The target is a polymorphic toxin type 50 domain-containing protein from Bacillota.

Target sequence: MLTGDADKLLDEFAATGTKVSEYKERVDFGQCIGKFYNIKTGLYEETTMGMITYGKNGAHIIPSNPNVY

Starting nanobody, numbered sequentially along the chain: DVQLVESGGGLVQPGGSLRLSCAYSGSTSGLKIMDWYRQAPGKERELVAGILLAGIGRADSTNYADSVKGRFTISRDSAKNTVYLQMNSLKPEDTAVYYCNAKSFTSTSRYDYWGQGTQVTVSS

Computed backbone of the complex, before any changes:
């Protein structure tokens, strides 16, 4: 799902997004970061949006539906 | 390596205020989260407040334990590499050692750094 270097993306974009919940943020990376599953089309589609979660096993980037907040 | 220095603890009457400071230094470029924890005698350490450190020109994101919402405020002075905890309307239940914690992240790991703690005592 995520395409590209996660550590590189984190270095540039971590803590630049909008808080969604405790230690979770929604970020527009401004570049394609991978694909998300669109339940309405049934297809994996490219996105520039992702969720970053901060947990004990690291910061994780999940490509997200660009049309959902 | 990251070093954290807490200050501002002390003895205060119920209803009073204190401001804790946590100065961070060393290899700090990777820090993303700063938290305040507290631990009272015989109790488990608990999260009090946290801050997601934003880049220049952006607002930090904050969160609070329910027990301190409306009374405590976490903030940051990025120019001084210092995080603050403003504690108002203090209660005897707030008595604890307060610890500053800093977290840095990779895509697979989290690294925690801890201060030595500062005592806050709210006398009844």
């Amino acid at each position: 799902m995520l395409t590209g270097d996660a550590d590189k993306l984190l270095d540039e974009f971590a803590a630049t997004g909008t808080k969604v919940s405790e230690y979770k943020e929604r970020v527009d990376f401004g570049q394609c970061i991978g694909k998300f599953y669109n339940i309405k089309t049934g297809l994996y589609e490219e996105t520039t949006m992702g969720m970053i979660t901060y947990g004990k096993n690291g910061a994780h980037i999940i490509p997200s539906n660009p049309n959902v907040y | 390596d990251v070093q954290l220095v807490e200050s501002g603890g002390g003895l205060v009457q119920p209803g009073g205020s204190l401001r804790l400071s946590c100065a961070y230094s060393g290899s700090t470029s990777g820090l993303k989260i700063m938290d305040w924890y507290r631990q009272a005698p015989g109790k488990e350490r608990e999260l009090v407040a946290g801050i997601l450190l934003a880049g220049i020109g952006r607002a930090d994101s904050t969160n609070y334990a329910d027990s301190v919402k409306g009374r405590f405020t976490i903030s940051r002075d990025s120019a001084k590499n210092t995080v603050y905890l403003q504690m108002n309307s203090l209660k005897p239940e707030d008595t604890a050692v307060y610890y500053c914690n800093a977290k840095s992240f990779t895509s697979t790991s989290r690294y925690d750094y801890w201060g030595q703690g500062t005592q806050v005592t709210v006398s009844s």

Every structure and binding outcome described here is a computational prediction rather than a measurement.

The first mutant combines Leu53Pro in the binder's CDR2 with Arg110Leu in CDR3 and is predicted to impair binding. Neither it nor the starting design settles into a reliable position on the target, so contacts cannot explain the difference. The starting design remains the baseline.

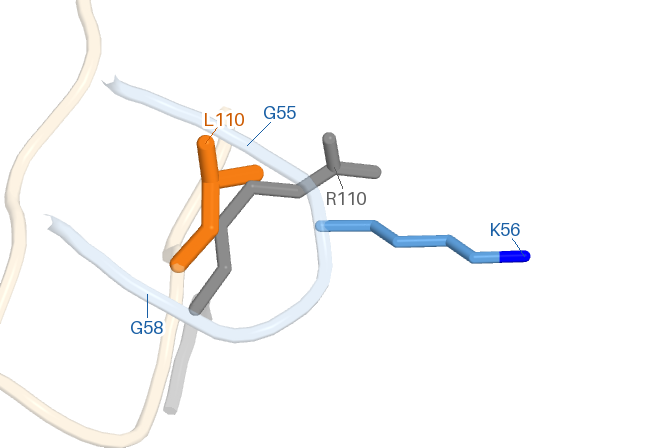
Arg110Leu is shown near target Gly55, Lys56 and Gly58, with the old side chain in gray, the new one in orange and target residues in blue. Throughout, dashed lines are the polar contacts of just the one model drawn; some don't hold up in repeat predictions, and the text doesn't count them.

Asp35Ser in CDR1 with Ser109Asp in CDR3 is predicted to be damaging. The pair removes a negative charge from one loop and adds one to another, but the binding mode is still too uncertain to interpret. Neither edit is kept.

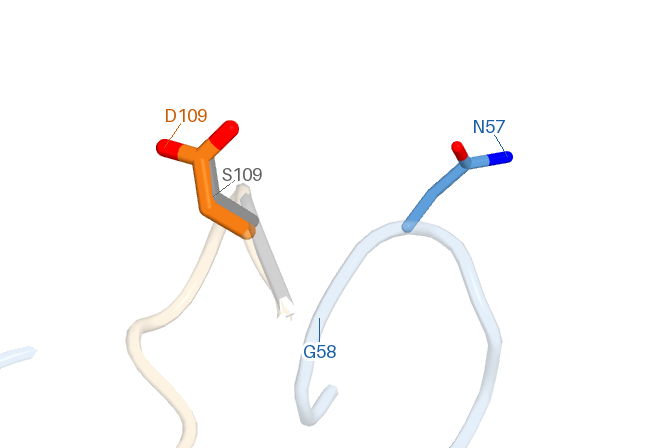
Ser109Asp is shown with target Asn57 and Gly58.

The next mutant carries Gly55Phe in CDR2 and Phe105Tyr, Thr106Gly and Ser107Trp in CDR3, a set predicted to impair binding. The added aromatic surface produces no well-defined complex, and the baseline stays as it is.

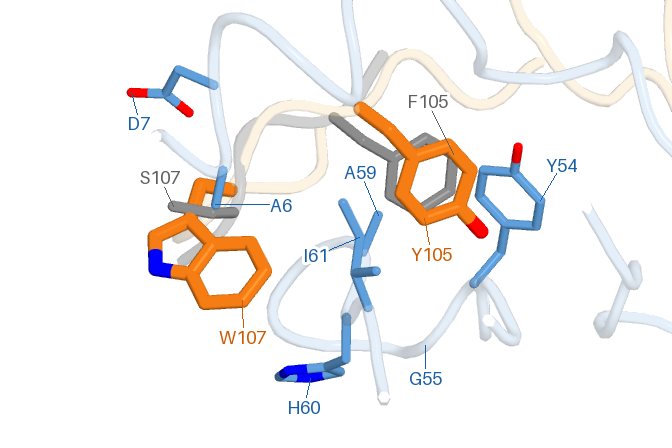
Ser107Trp and Phe105Tyr appear alongside target Ala6, Asp7, Tyr54, Ala59 and His60.

Gly30Arg and Lys32Arg in CDR1, Ala54Trp in CDR2 and Thr108Ser in CDR3 are together predicted to improve binding greatly. A defined interface now appears. The binder's Arg30 forms a salt bridge with Asp11 on a target helix, while Arg32 lies against target Ala14 and Tyr54. The binder's Trp54 spreads across target Ala15, Gly17, Lys19 and Glu25, and Ser108 only brushes target Asn57 and Gly58. The charge pair and the broad indole ring are plausible anchors, although no single edit can take the credit. All four enter the new baseline.

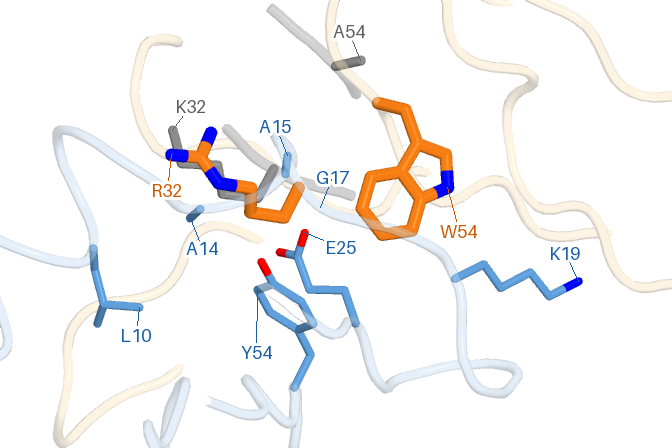
Ala54Trp and Lys32Arg are shown among target Ala14, Ala15, Gly17, Lys19, Glu25 and Tyr54.

Phe105Asp with Thr106Val, both in CDR3, is predicted to be severely damaging. In the baseline, Phe105 rests against target Tyr54, Gly58 and Ala59, and Thr106 makes a backbone-to-backbone hydrogen bond with Ala59. The mutant has no dependable binding mode. Valine retains the backbone groups for that bond, so the likelier cause is a carboxylate replacing a ring on a largely nonpolar patch. Both edits are dropped.

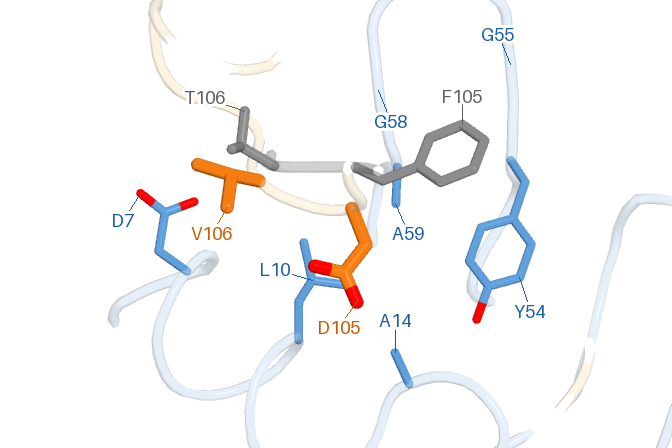
Phe105Asp and Thr106Val are drawn with target Tyr54, Gly55, Gly58 and Ala59.

Two CDR2 edits, Leu52Met and Arg58Lys, are predicted to be advantageous. Leu52 only grazes target Tyr54, whereas the longer, more flexible Met52 settles against both Tyr23 and Tyr54 of the target. Arg58 hydrogen-bonds to the backbone of target Thr16 and Gly17, while Lys58 makes just light contact with these and Thr18. Since the visible gain is at position 52, better nonpolar packing may outweigh the lost bonds. The pair joins the baseline.

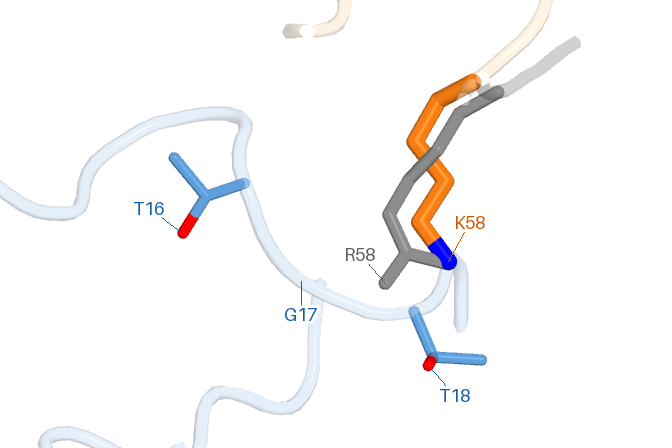
Arg58Lys is shown beside target Thr16, Gly17 and Thr18.

Gly55Ala in CDR2 with Ser104Ala in CDR3 is predicted to improve binding. Ala55 preserves glycine's backbone hydrogen bond with target Ala15 and adds contact with target Thr16. Its methyl group may both fill a little space and stiffen the loop. Position 104 has no consistent target contact with either side chain. Elsewhere, framework Asn63 gains a hydrogen bond to target Tyr23 and the binder's Trp54 renews its contact with target Gly17, while framework Ser61 loses a hydrogen bond to target Lys19. This mutant becomes the baseline.

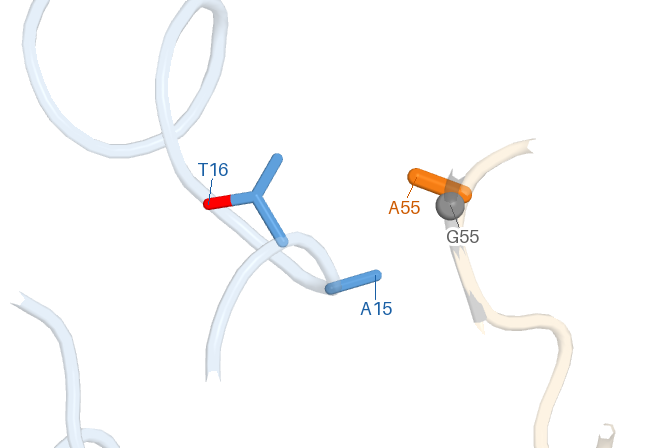
Gly55Ala is shown next to target Ala15 and Thr16.

Combining Ala55Trp with the CDR3 edit Ser107Arg is predicted to impair binding sharply. The baseline's Ser107 sits against Ala6 on the target helix and hydrogen-bonds to target Asp7 through both backbone and side chain. The mutant cannot be placed reliably. Arginine might seem a natural partner for Asp7, but it may be too long for a site that serine reaches at close range. Trp55 could also contribute, and neither edit is retained.

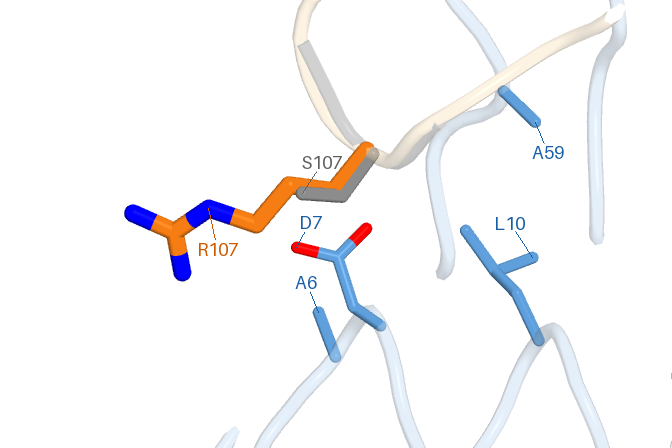
Ser107Arg is drawn with target Ala6, Asp7, Leu10 and Ala59.

For Ile33Pro in CDR1 with Ala55Val, the predicted effect is strongly damaging. Pro33 still meets target Tyr23, as isoleucine does, and Val55 keeps the backbone bond to target Ala15 but loses the contact with Thr16. The binder's Arg32, Trp54 and Lys58 also lose contact with target Tyr54, Gly17 and Thr16, respectively. Losses across both loops suggest that rigid proline, branched valine or both disturb how the loops sit. The baseline is unchanged.

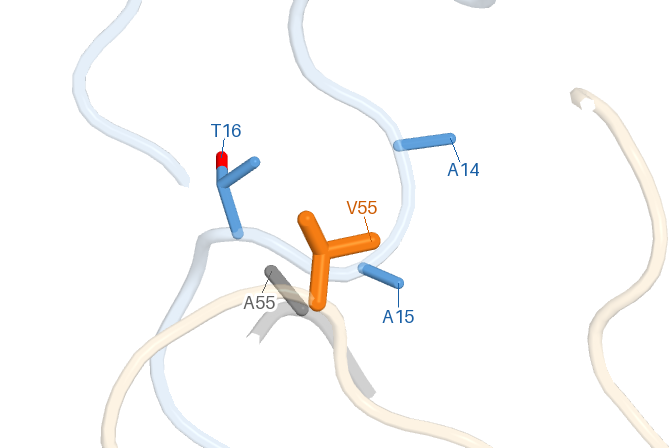
Ala55Val appears beside target Ala14, Ala15 and Thr16.

Arg32Met, Met52Leu, Ser109Arg and Arg110Asn are jointly predicted to be highly damaging. In the baseline, Arg32 and Met52 both lean on target Tyr54, Ser109 skims target Asn57 and Gly58, and Arg110 lies against target Lys56. No clear binding mode survives. Leu52 has already appeared in a defined complex, so it is unlikely to explain the collapse alone, but the other edits cannot be separated. All are discarded.

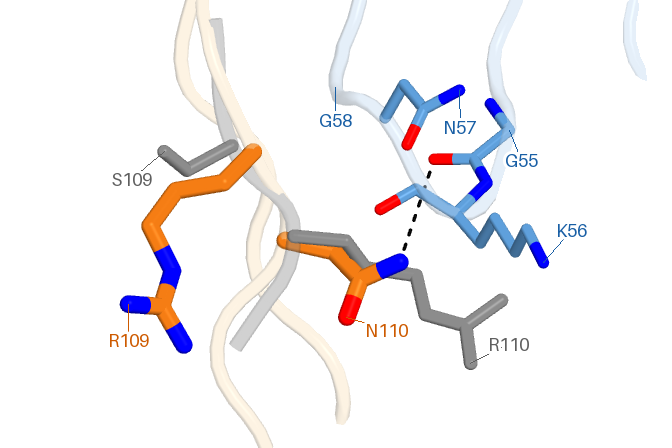
Arg110Asn and Ser109Arg are shown along the target stretch from Gly55 to Gly58.

A mutant with Ala55Tyr, Ser107Arg, Ser109Ala and Arg110Lys is predicted to impair binding severely. The edits replace residues that touch the target at Ala15 and Thr16, at Ala6 and Asp7, and along the loop from Lys56 to Gly58, and the complex again becomes ill-defined. Arg107 is shared with an earlier mutant that behaves this way, which strengthens the suspicion against it, though both also have an aromatic residue at binder position 55. Nothing is carried forward.

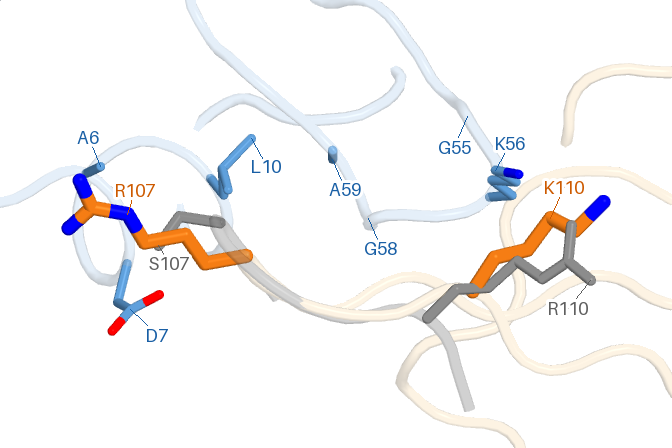
Ser107Arg and Arg110Lys are drawn with target Ala6, Asp7, Lys56 and Gly58.

Ala55Leu paired with Arg110Lys is predicted to be damaging. Lys110 maintains arginine's contact with target Lys56. Leu55 keeps the backbone bond to target Ala15, but its side chain now rests on Ala15 instead of Thr16. The binder's Asn63 loses its bond to target Tyr23, while Ser61 and the backbone of Ser107 gain bonds to target Lys19 and His60. These mixed changes give no clear cause, and the baseline stands. The intact interface does suggest that Lys110 alone is not behind the previous mutant's collapse.

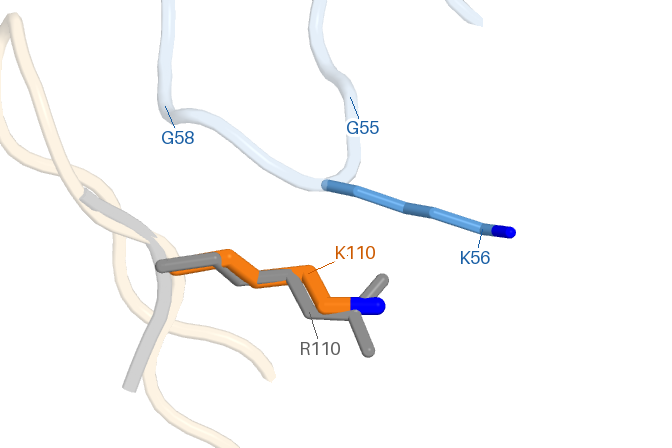
Arg110Lys is shown near target Gly55, Lys56 and Gly58.

Trp54Ala, Ala55Gly and Ile56Pro in CDR2, together with Ser109Glu, are predicted to impair binding. Where tryptophan reaches from target Ala15 to Glu25, Ala54 makes only faint contact with Ala15. The binder's Gly55 keeps its backbone bond but gives up target Thr16. Position 56 still has no steady partner, and Glu109 skims the same loop as serine. Lys58 and Asn63 lose their bonds to target Gly17 and Tyr23, although Ser107 gains one to target His60. Reduced CDR2 contact is the likeliest explanation, and the edits are set aside.

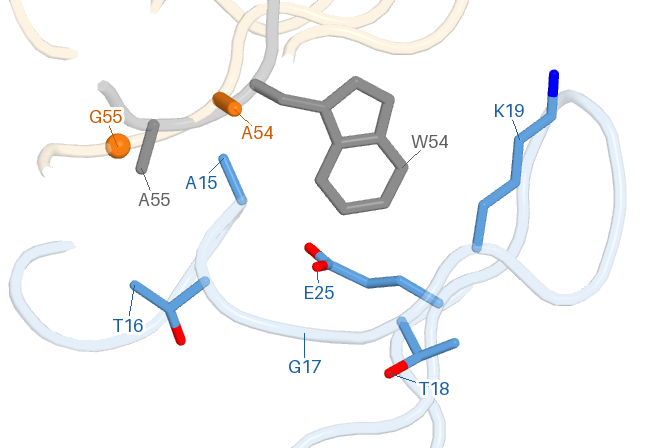
Trp54Ala and Ala55Gly are shown with target Ala15, Thr16, Gly17, Lys19 and Glu25.

The combination of Leu53Gly, Thr106Ser, Ser107Asn and Ser109Ala is predicted to be damaging. Positions 53 and 109 remain at the fringe of the interface, and Ser106 preserves the backbone bond to target Ala59. Asn107 stays against target Ala6 and keeps the backbone bond to Asp7, but trades serine's side-chain bond to Asp7 for bonds with target Ala59 and His60. Lys58 exchanges its packing against target Thr16 for a hydrogen bond to that residue's backbone, and Asn63 loses its bond to target Tyr23. The new bonds apparently do not compensate, though glycine may also loosen CDR2. The baseline is retained.

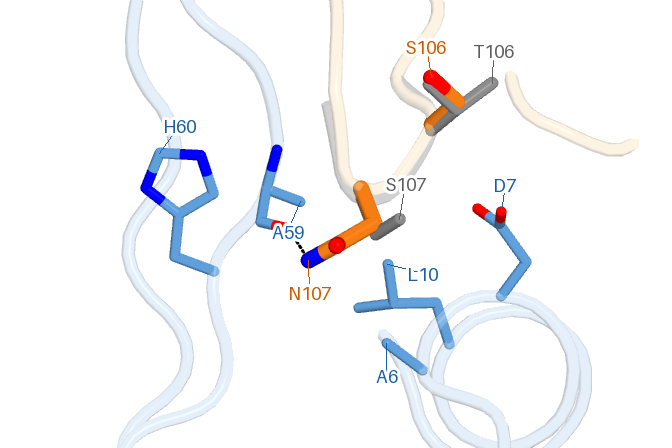
Ser107Asn and Thr106Ser appear with target Ala6, Asp7, Ala59 and His60.

Trp54Leu with Ala55Trp is predicted to impair binding. Leu54 reaches only target Ala15, leaving the rest of the indole's footprint uncovered. Trp55 keeps both the backbone bond to Ala15 and the contact with target Thr16, so a large residue can fit here, at least beside a smaller neighbor. Ser61 and Ser107 gain bonds to target Lys19 and His60, but Lys58, Asn63 and Phe105 lose interactions with target Gly17, Tyr23 and Gly55. Moving the tryptophan along by one residue does not seem to replace its role, and neither edit is adopted.

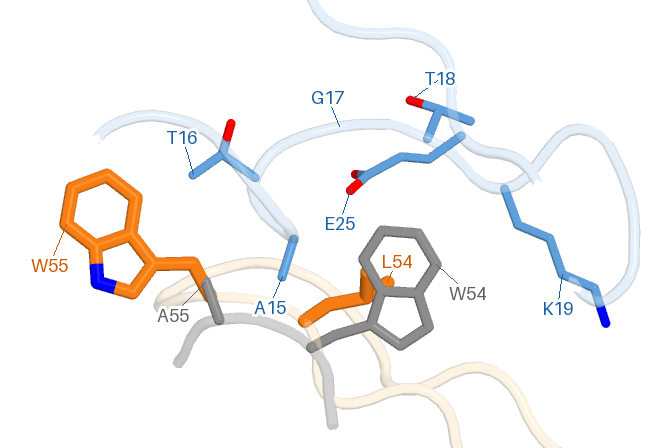
Trp54Leu and Ala55Trp are drawn against target Ala15, Thr16, Gly17, Lys19 and Glu25.

Arg32Leu with Trp54Pro is predicted to be very damaging. Leu32 touches target Ala14 and Tyr54 just as arginine does, suggesting that these contacts need no charge. Pro54, however, meets only target Ala15. Next door, Ala55 loses both its backbone bond to Ala15 and its contact with Thr16, and Lys58 loses its bond to target Gly17, while Met52 gains contact with Ala15. Proline probably reshapes CDR2 as well as removing the indole. The baseline stays.

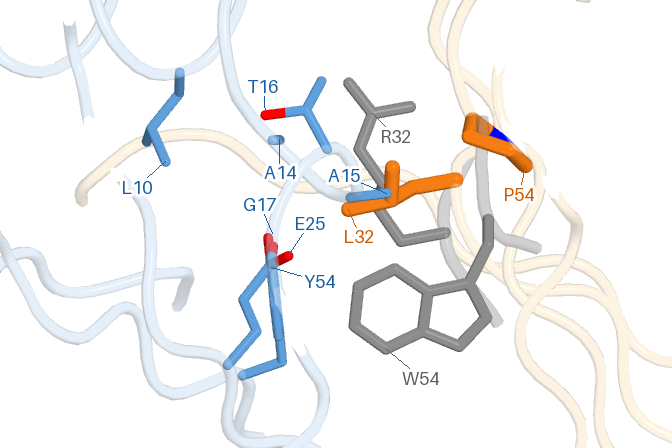
Trp54Pro and Arg32Leu are shown with target Ala14, Ala15, Gly17, Glu25 and Tyr54.

Trp54Thr combined with Ala55Leu is predicted to impair binding greatly. Thr54 hardly reaches target Ala15 and misses tryptophan's other partners. Leu55 holds the backbone bond to Ala15, but both it and Lys58 lose contact with target Thr16, and Asn63 loses its bond to target Tyr23. Ala55Leu with Trp54 present belongs to a less damaging mutant, which points toward the missing indole as an added cost. These edits are not kept.

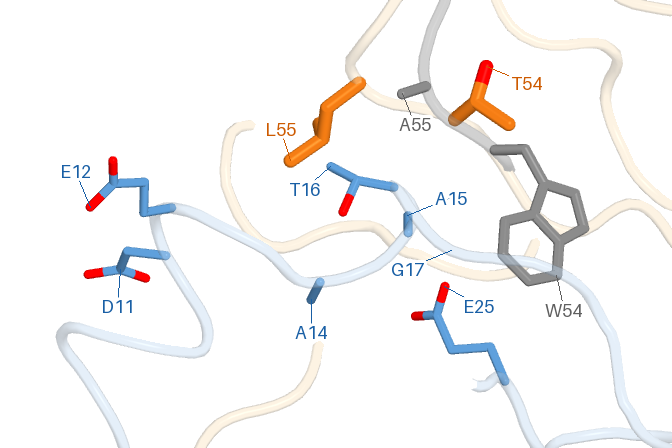
Trp54Thr and Ala55Leu appear beside target Ala15, Thr16, Gly17 and Glu25.

The best design overall carries Gly30Arg, Lys32Arg, Leu52Met, Ala54Trp, Gly55Ala, Arg58Lys, Ser104Ala and Thr108Ser. It is predicted to bind far better than the starting nanobody, although its modelled interface is only moderately certain.

Its sequence is: DVQLVESGGGLVQPGGSLRLSCAYSGSTSRLRIMDWYRQAPGKERELVAGIMLWAIGKADSTNYADSVKGRFTISRDSAKNTVYLQMNSLKPEDTAVYYCNAKAFTSSSRYDYWGQGTQVTVSS

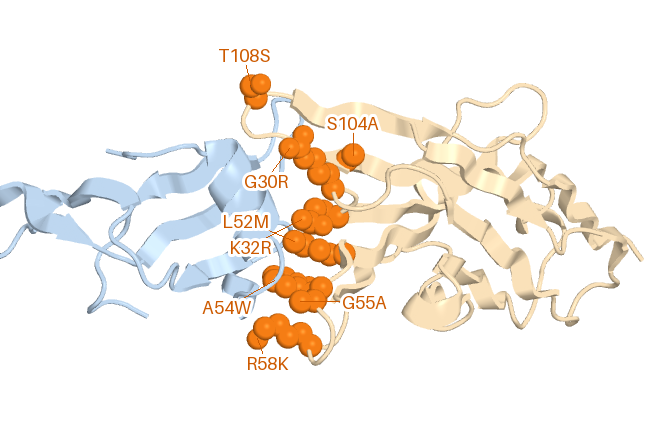
The whole final complex is shown with the target in pale blue, the binder in pale orange and the side chains that differ from the start as orange spheres.

For this target, the predictions favor a broad aromatic side chain at binder position 54, with tryptophan covering target Ala15, Gly17, Lys19 and Glu25. Beside it, they favor alanine at 55, hydrogen-bonded through its backbone to target Ala15 and touching Thr16, and lysine at 58 reaching target Thr16 and Gly17. Target Tyr54 is best surrounded by the binder's Arg32, Met52 and Phe105, while Ile33 and framework Asn63 engage target Tyr23. On the target helix, the models favor a positive charge at binder position 30 opposite Asp11 and a small hydrogen-bonding serine at 107 opposite Asp7. Binder position 106 supplies a backbone bond to target Ala59, and Arg110 lies against target Lys56.

The predictions disfavor smaller side chains at binder position 54, anything larger than alanine at 55, aspartate at 105, arginine at 107, and proline at 33 or 54. Because every mutant carries several edits, these preferences are inferences from combinations, and the best supported are those seen repeatedly, at positions 54, 55 and 107.